Client: My target is an endonuclease from Pleurocapsales, possibly a single domain of it: MKINGWTILFHPLFNDQWQKLLHLVKSLRSRLPTDDFVKHPQVKLFKALTVGIEEKIPNDPKSSYFALRKPLDKYSRLKKMGLPNRYRLFFKVFPQQKVIIILWLGFPRKEGDKKDCPKGYRFAYYRVFAKMVKKGQFPLSLKDLIDSDNGQES

My starting design is a 66-residue minibinder: MKYYRYIGYAKYLLMTDEEILEYLKENGESIEELIEEVKSHPGGPGYEEFLDFFTEIYEKYVKKNQ

Structure prediction before any mutation:
Amino acid sequence: MKINGWTILFHPLFNDQWQKLLHLVKSLRSRLPTDDFVKHPQVKLFKALTVGIEEKIPNDPKSSYFALRKPLDKYSRLKKMGLPNRYRLFFKVFPQQKVIIILWLGFPRKEGDKKDCPKGYRFAYYRVFAKMVKKGQFPLSLKDLIDSDNGQES
Amino acid sequence: MKYYRYIGYAKYLLMTDEEILEYLKENGESIEELIEEVKSHPGGPGYEEFLDFFTEIYEKYVKKNQ
């Protein structure tokens, strides 16, 4: 249940992305020879996410490698470490509760999506993520986390 | 807002059926116990996909041999 002492939760936005990826990977596993399966780009993404969530992030969730600058400095992201270029896994650490919440997987949509990003960020998904933060879609306080954790346990 | 508790089932999709069964045996577990563990956490990430996946393995390798 805990990974390196951390409880890991999925935000509904990431859970939707995760479930779609699981469905696809399961389908590919049943249809492809093993050699083609392991080479498939979506299977590589799935493996990188799994390693990121189970190993890289819980090994040192507060590492400066995951740090973001203002206005996103209350959040973190995984980049590289097996993820495709321009993919970012956004997450938030609650150190007092030993909780990590995986929030959203950002990826490029179009070549022109580089415009209108937050200062110091080059990809449109940072703008999308910043808008979701501004709209209050992600937890900011212990109260939000406590209410969700109680619901999850029941 | 409801959050989903991650339980590490993802690794099994990256393994062959035979590797899964051997991994469980080496850890003193069975596919039946794994299915019951999945059922004890309904609504978790990929609940329906993993329940279906492990049930298919059970039916193919355990139920058929009974």

How does it sit?

Consultant: The structures and binding changes I describe are predictions, not measurements. The binder's opening loop runs along a target strand, with Y4 and Y6 making backbone hydrogen bonds to target F10 and I8. In binder helix 1, A10, L13 and L14 cover a hydrophobic patch around target W18, L22 and F46. Helix 4 lies against target L22, H23, K26 and R29.

Client: Should I expect F53D to leave binding intact, or change it?

Consultant: Change it, for the worse, by prediction. In helix 4, F53 rests against target K26 and R29. Aspartate forms salt bridges with both, but binder D17 and D52 lose theirs to the same residues. The mutation may sacrifice packing merely to compete for charges already paired.

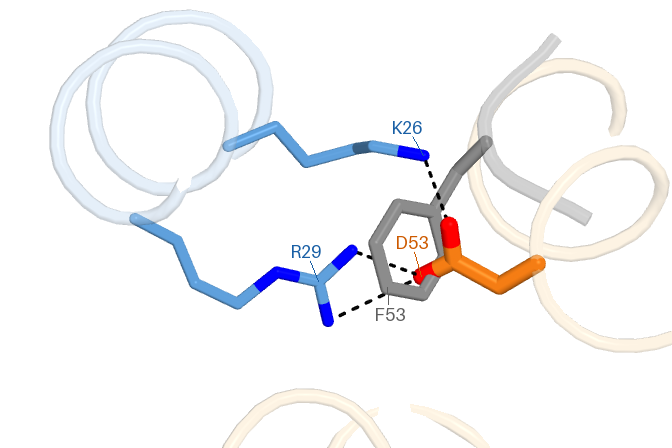
F53D beside target K26 and R29, with the old side chain gray, the new one orange and target residues blue. Throughout, dashed lines are the polar contacts of just the one model drawn; the description keeps to bonds found in a majority of the models.

Client: Describe the change in predicted affinity from R5Q/L13D/P45L.

Consultant: Predicted affinity falls sharply. In the incumbent, our best design so far, loop residues R5 and P45 touch target L9 and F10 respectively, while L13 meets target L22, K26 and F46. The mutant cannot be placed reliably. Putting a charge in that hydrophobic patch is a plausible cause, but it isn't isolated.

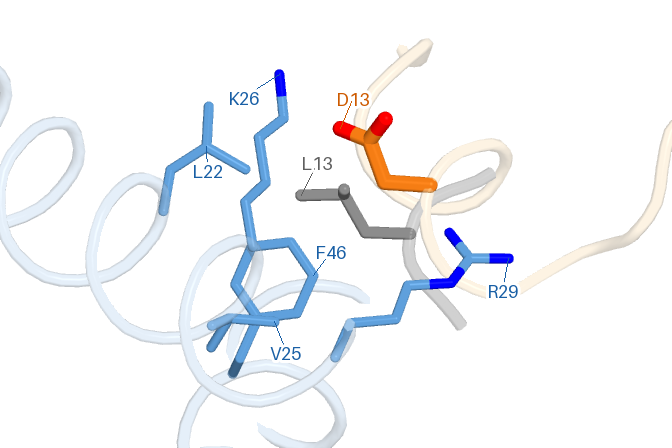
L13D with target L22, V25, K26, R29 and F46.

Client: Does H41Y reduce the binder's affinity?

Consultant: No, predicted affinity seems steady. Neither side chain at this loop position keeps contact with the target. Binder E49 loses its hydrogen bond to target H23 at little apparent cost. The starting design remains the incumbent.

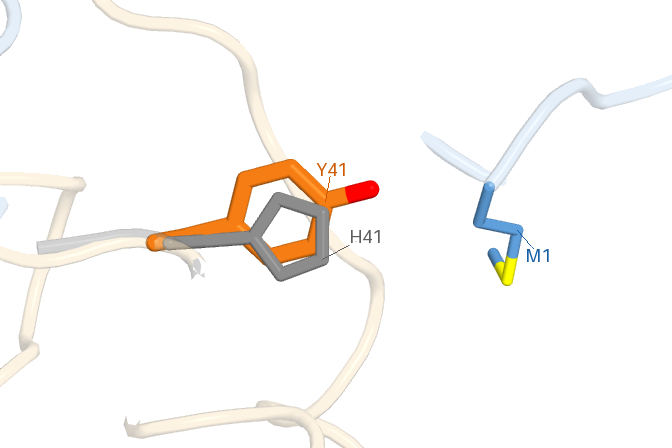
H41Y with target M1.

Client: Does Y6W/F53E/E56P weaken or strengthen the association?

Consultant: It is predicted to weaken it greatly. Tryptophan keeps most of Y6's contacts, exchanging target I3 for W18. E53 replaces aromatic packing with salt bridges to target K26 and R29, while binder D17 loses its bridge. E56 only grazes target K26 and proline makes no lasting contact, but it could distort helix 4. Any of these mutations may contribute.

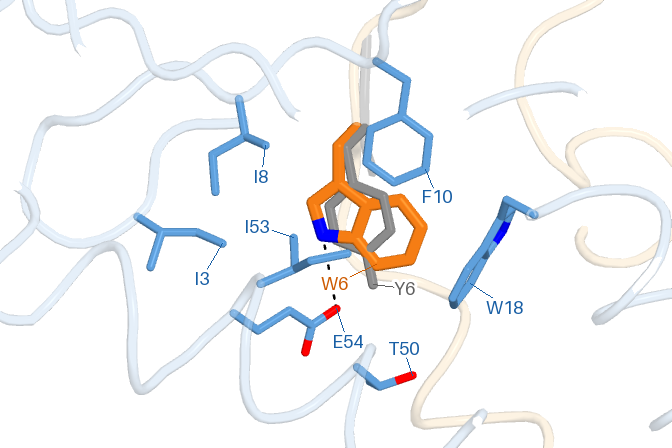
Y6W among target I3, I8, F10, W18, I53 and E54.

Client: Should I expect Y12E to change binding?

Consultant: Expect it to leave binding intact. This helix 1 position only brushes target R29 with either side chain, so the added charge seems to find no firm partner. The mutation isn't kept.

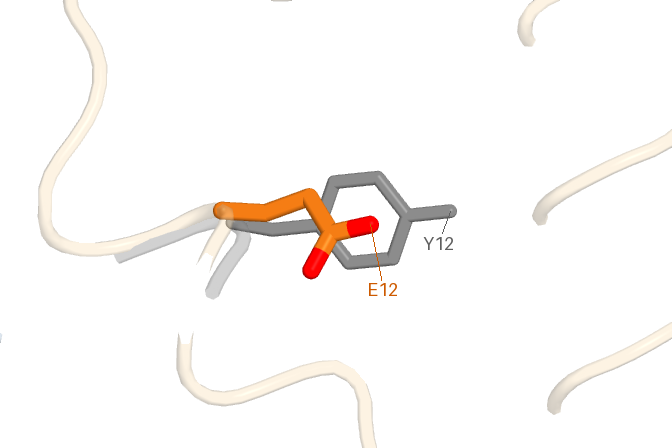
Y12E, with no target residue near enough to be drawn.

Client: What happens to predicted affinity with I7R?

Consultant: It rises, and this mutant becomes the incumbent. In the opening loop, I7 lies against target M1, which arginine hardly reaches. Binder R5 gains contact with target T7, but the contacts offer no clear explanation for the improvement.

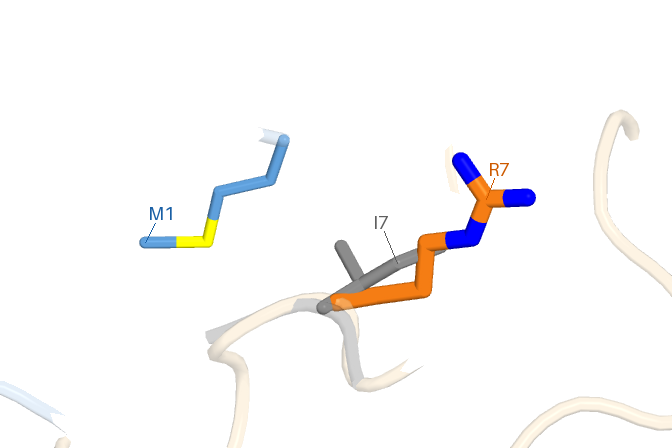
I7R with target M1.

Client: Does adding A10V reduce affinity?

Consultant: No, computed affinity seems steady. In the incumbent, A10 touches target F46 and T50; valine reaches W18, L22 and F46. Binder L13 meanwhile loses target L22, so the extra bulk may just redistribute packing. Alanine stays.

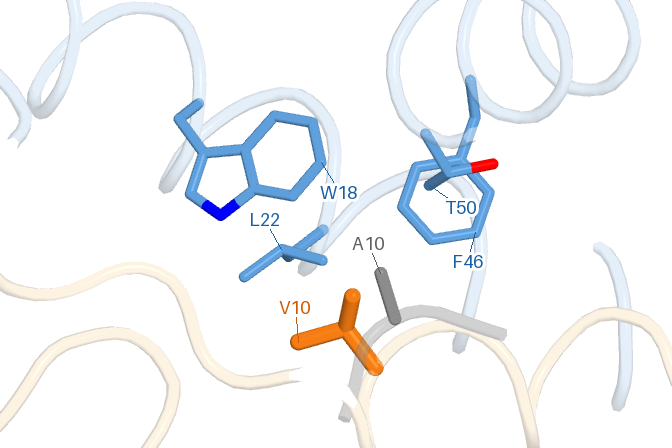
A10V with target W18, L22, F46 and T50.

Client: Does M1L/R7F/A10N weaken or strengthen the association?

Consultant: Weakens it, in the prediction. At the binder's tip, leucine keeps target P12, loses H11 and adds a backbone hydrogen bond to S148. F7 settles against target M1, and N10 hydrogen bonds to target W18 and T50. Those bonds may not repay the cost of burying a polar amide, though the other mutations could also be responsible.

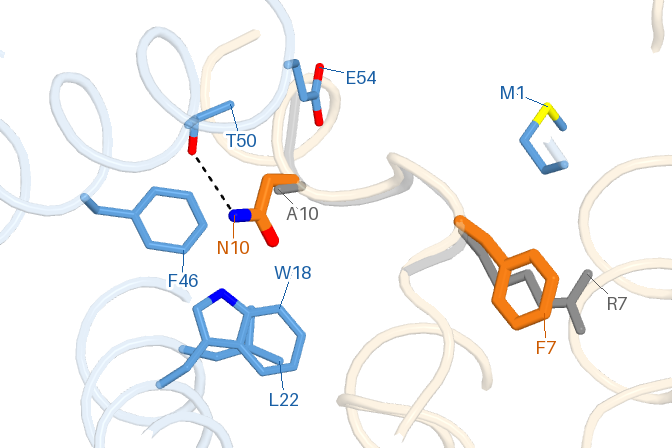
A10N and R7F with target M1, W18, L22, F46, T50 and E54.

Client: Should I expect M1Q/G46L/D52E to leave binding intact, or change it?

Consultant: Expect a change for the better, making this the incumbent. Loop residue G46 offers only a backbone hydrogen bond to target Q19, whereas leucine nestles against Q19, L22 and S154. E52 preserves the salt bridge to target K26, and Q1 largely withdraws from target H11 and P12. Elsewhere, binder R5 and R7 engage the target's tail at S154 and E153, and binder K11 pairs with target E54. Leucine filling unused space is an appealing explanation, but no mutant tests G46L alone.

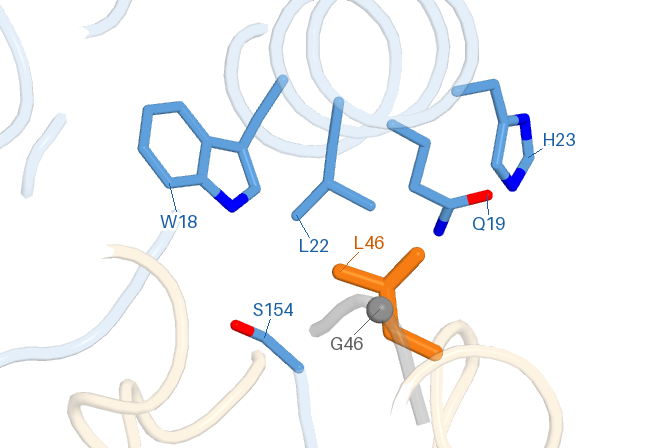
G46L with target W18, Q19, L22, H23 and S154.

Client: Describe the change in predicted affinity from R7S/K11R/L46S.

Consultant: Predicted affinity falls. S7 gives up target E153, and R11 in helix 1 fails to keep the salt bridge to target E54 despite its charge. S46 hydrogen bonds to target Q19 but loses leucine's packing. Each mutation removes a contact, so the cost may be shared.

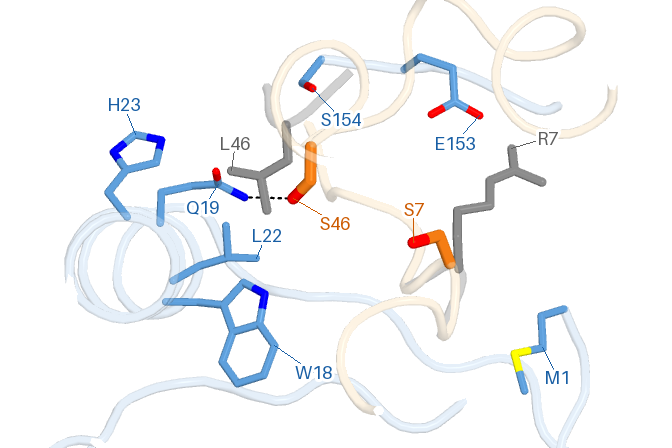
L46S and R7S with target M1, Q19, L22, E153 and S154.

Client: Does G44S reduce affinity?

Consultant: No, modelled affinity seems steady, and the incumbent stands. This loop glycine skims target E153, while serine has no regular partner. Binder R5 loses its backbone pairing with target S154, and R7 its contact with target E153, suggesting those tail contacts matter little.

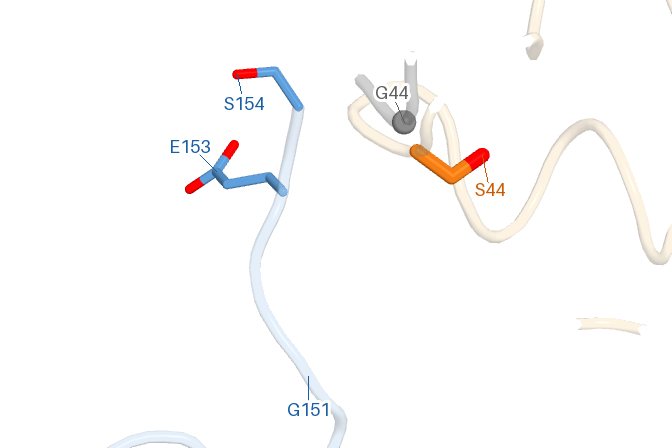
G44S with target G151, E153 and S154.

Client: Does L14M/P42L/G44Y weaken or strengthen the association?

Consultant: The predicted association weakens. In helix 1, methionine keeps L14's contacts with target F46 and K47 but trades T50 for V43. Neither new loop side chain holds on to the target, and binder K11 loses its salt bridge. Shifted helix packing or an altered loop shape could be responsible.

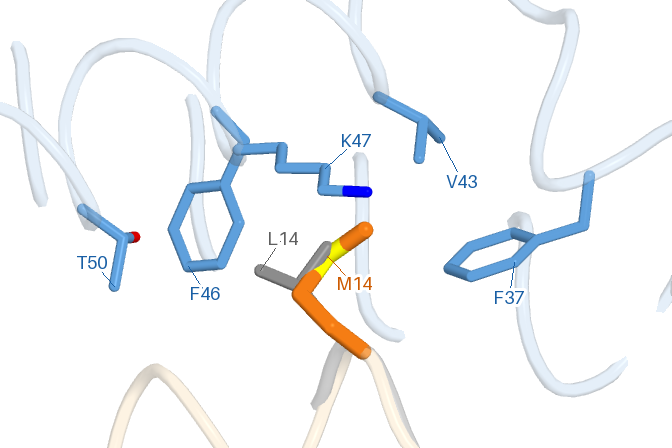
L14M with target F37, V43, F46, K47 and T50.

Client: Should I expect Y6M/I20Y/G44Y to leave binding intact, or change it?

Consultant: Expect a large change for the worse. In the incumbent, Y6 sits among target I8, F10, I53 and E54, while I20 in helix 2 and G44 scarcely reach the target. The mutant yields no dependable bound arrangement. Losing the ring at position 6 may matter, but the new tyrosines could also disturb the binder's fold.

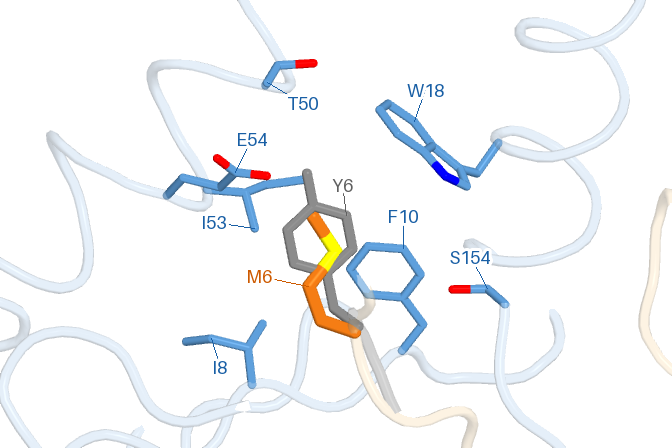
Y6M with target I8, F10, W18, I53 and E54.

Client: How does predicted affinity respond to R5H/Y6G/G43T?

Consultant: It falls. H5 keeps target L9 but loses arginine's links to D149 and S154. G6 retains the backbone pairing with target I8 while surrendering all the ring's packing and the hydrogen bond to E54. In its loop, T43 just grazes the target's tail. I suspect backbone pairing cannot substitute for the ring, though that isn't isolated here.

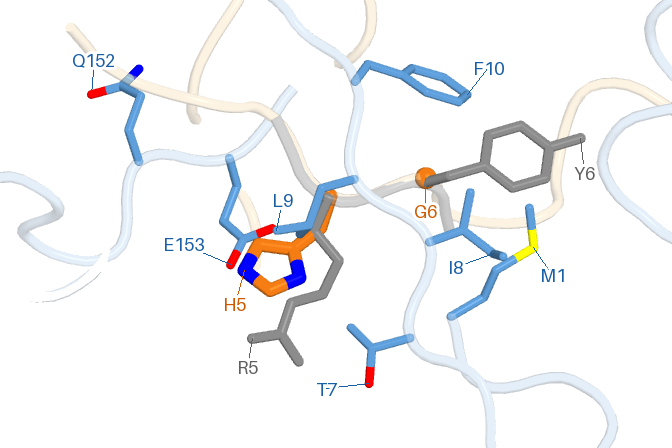
R5H and Y6G with target M1, T7, I8, L9 and F10.

Client: Does Y6F/F50L/E52D reduce affinity?

Consultant: Yes, predicted affinity seems to decrease. F6 keeps the packing but, lacking a hydroxyl, loses the hydrogen bond to target E54. In helix 4, L50 touches target L22 as F50 does, while the shorter D52 loses the salt bridge to target K26. These conservative mutations may carry costs that add up.

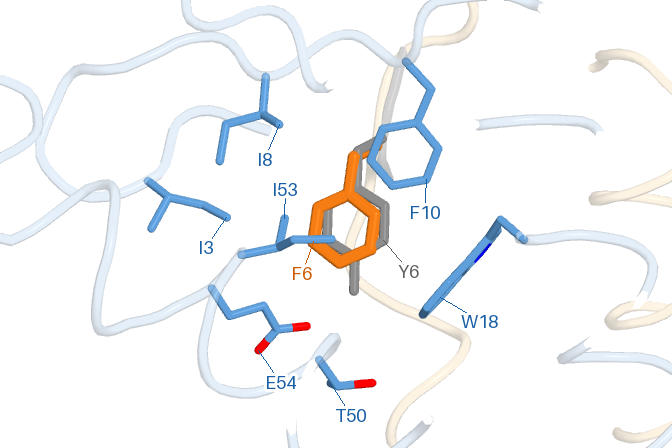
Y6F with target I3, I8, F10, I53 and E54.

Client: Does R7D/K11Y/L46S weaken or strengthen the association?

Consultant: Weakens it, as modelled. D7 loses contact with target E153. Y11 exchanges the salt bridge for packing against target T50, V51 and E54, plus a hydrogen bond to E55. S46 again swaps packing for a hydrogen bond to target Q19. Both L46S mutants fare worse, which fits a useful role for leucine, but both also alter positions 7 and 11.

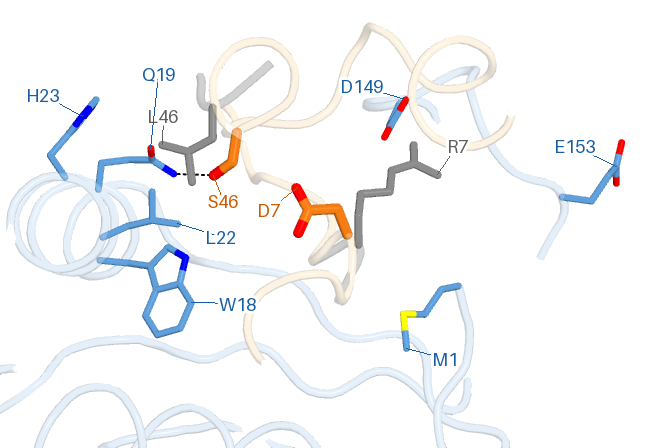
L46S and R7D with target M1, Q19, L22, D149 and E153.

Client: Should I expect F53Q to leave binding intact, or change it?

Consultant: Change it, much for the worse, by prediction. F53 lies against target R29, which glutamine only brushes. Binder L13 also loses its contact with target K26 and its backbone hydrogen bond to R29. Together with F53D, this suggests the ring supports this part of the interface in a way those polar side chains cannot.

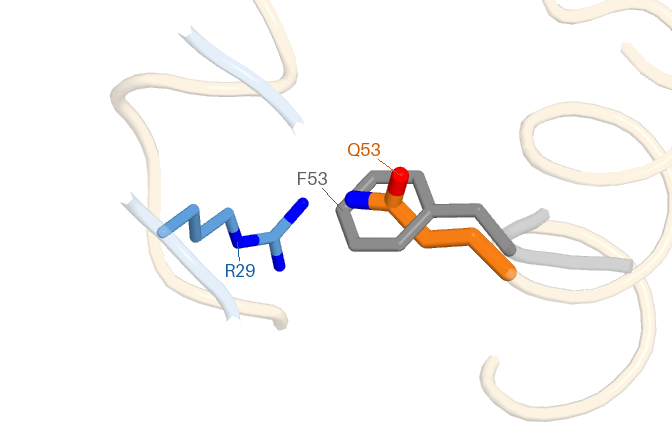
F53Q with target R29, the old binder overlaid on the new pose.

Client: Describe the change in predicted affinity from E52Q.

Consultant: Predicted affinity holds steady. The salt bridge to target K26 becomes a hydrogen bond, and binder F53 gains contact with that lysine. A neutral polar partner seems sufficient here, though the incumbent keeps E52.

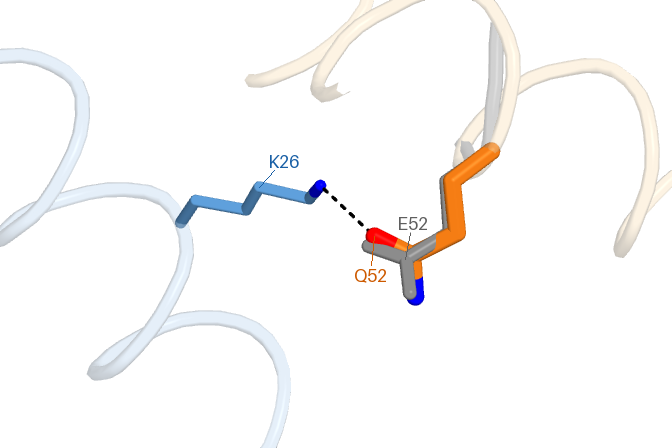
E52Q with target K26.

Client: Does R5Q reduce affinity?

Consultant: No, computed affinity seems steady, so R5 stays. Glutamine still rests on target L9 but loses the salt bridge to D149 and the bonds to S154, which therefore look dispensable. That points toward L13D or P45L in the earlier R5Q/L13D/P45L mutant, although the background differs.

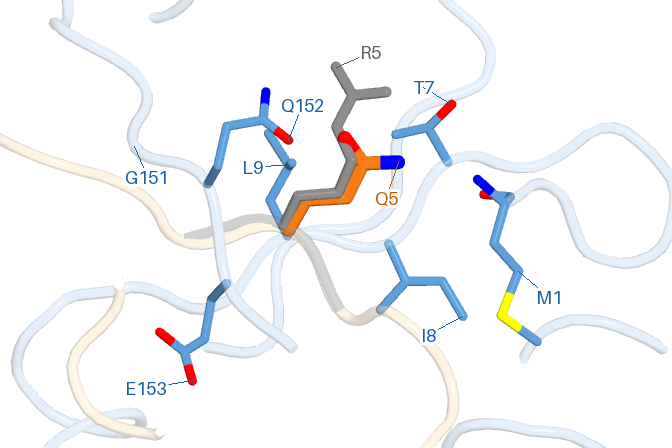
R5Q with target T7, I8, L9, Q152 and E153.

Client: Which design comes out best overall?

Consultant: The incumbent carrying M1Q/I7R/G46L/D52E. It is predicted to bind far better than the start, with a confidently modelled interface. Its sequence is: QKYYRYRGYAKYLLMTDEEILEYLKENGESIEELIEEVKSHPGGPLYEEFLEFFTEIYEKYVKKNQ

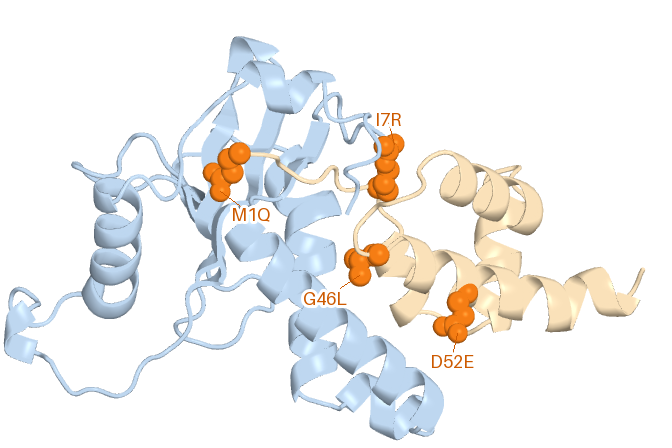
The final complex, with the target pale blue, the binder pale orange and side chains that differ from the start as orange spheres.

Client: So what does this target want from a binder?

Consultant: The predictions favor an opening loop that pairs with the target strand through binder Y4 and Y6, with tyrosine at 6 supplying both a ring and a hydrogen bond to target E54. They favor a small nonpolar residue at binder position 10 and leucines at 13 and 14 around target F46, plus leucine at 46 against target Q19 and L22. The case for that tyrosine and those leucines rests on combined mutations, as does the case for binder K11 pairing with target E54.

Single mutations give firmer support to phenylalanine at binder position 53, against target R29, and to arginine over isoleucine at 7. Position 52 can meet target K26 with either glutamate or glutamine, and positions 5, 12, 41 and 44 tolerate the single mutations tried.

The predictions argue against replacing the packing residues with polar or charged ones, even where a new salt bridge or hydrogen bond results, and suggest caution about proline in helix 4.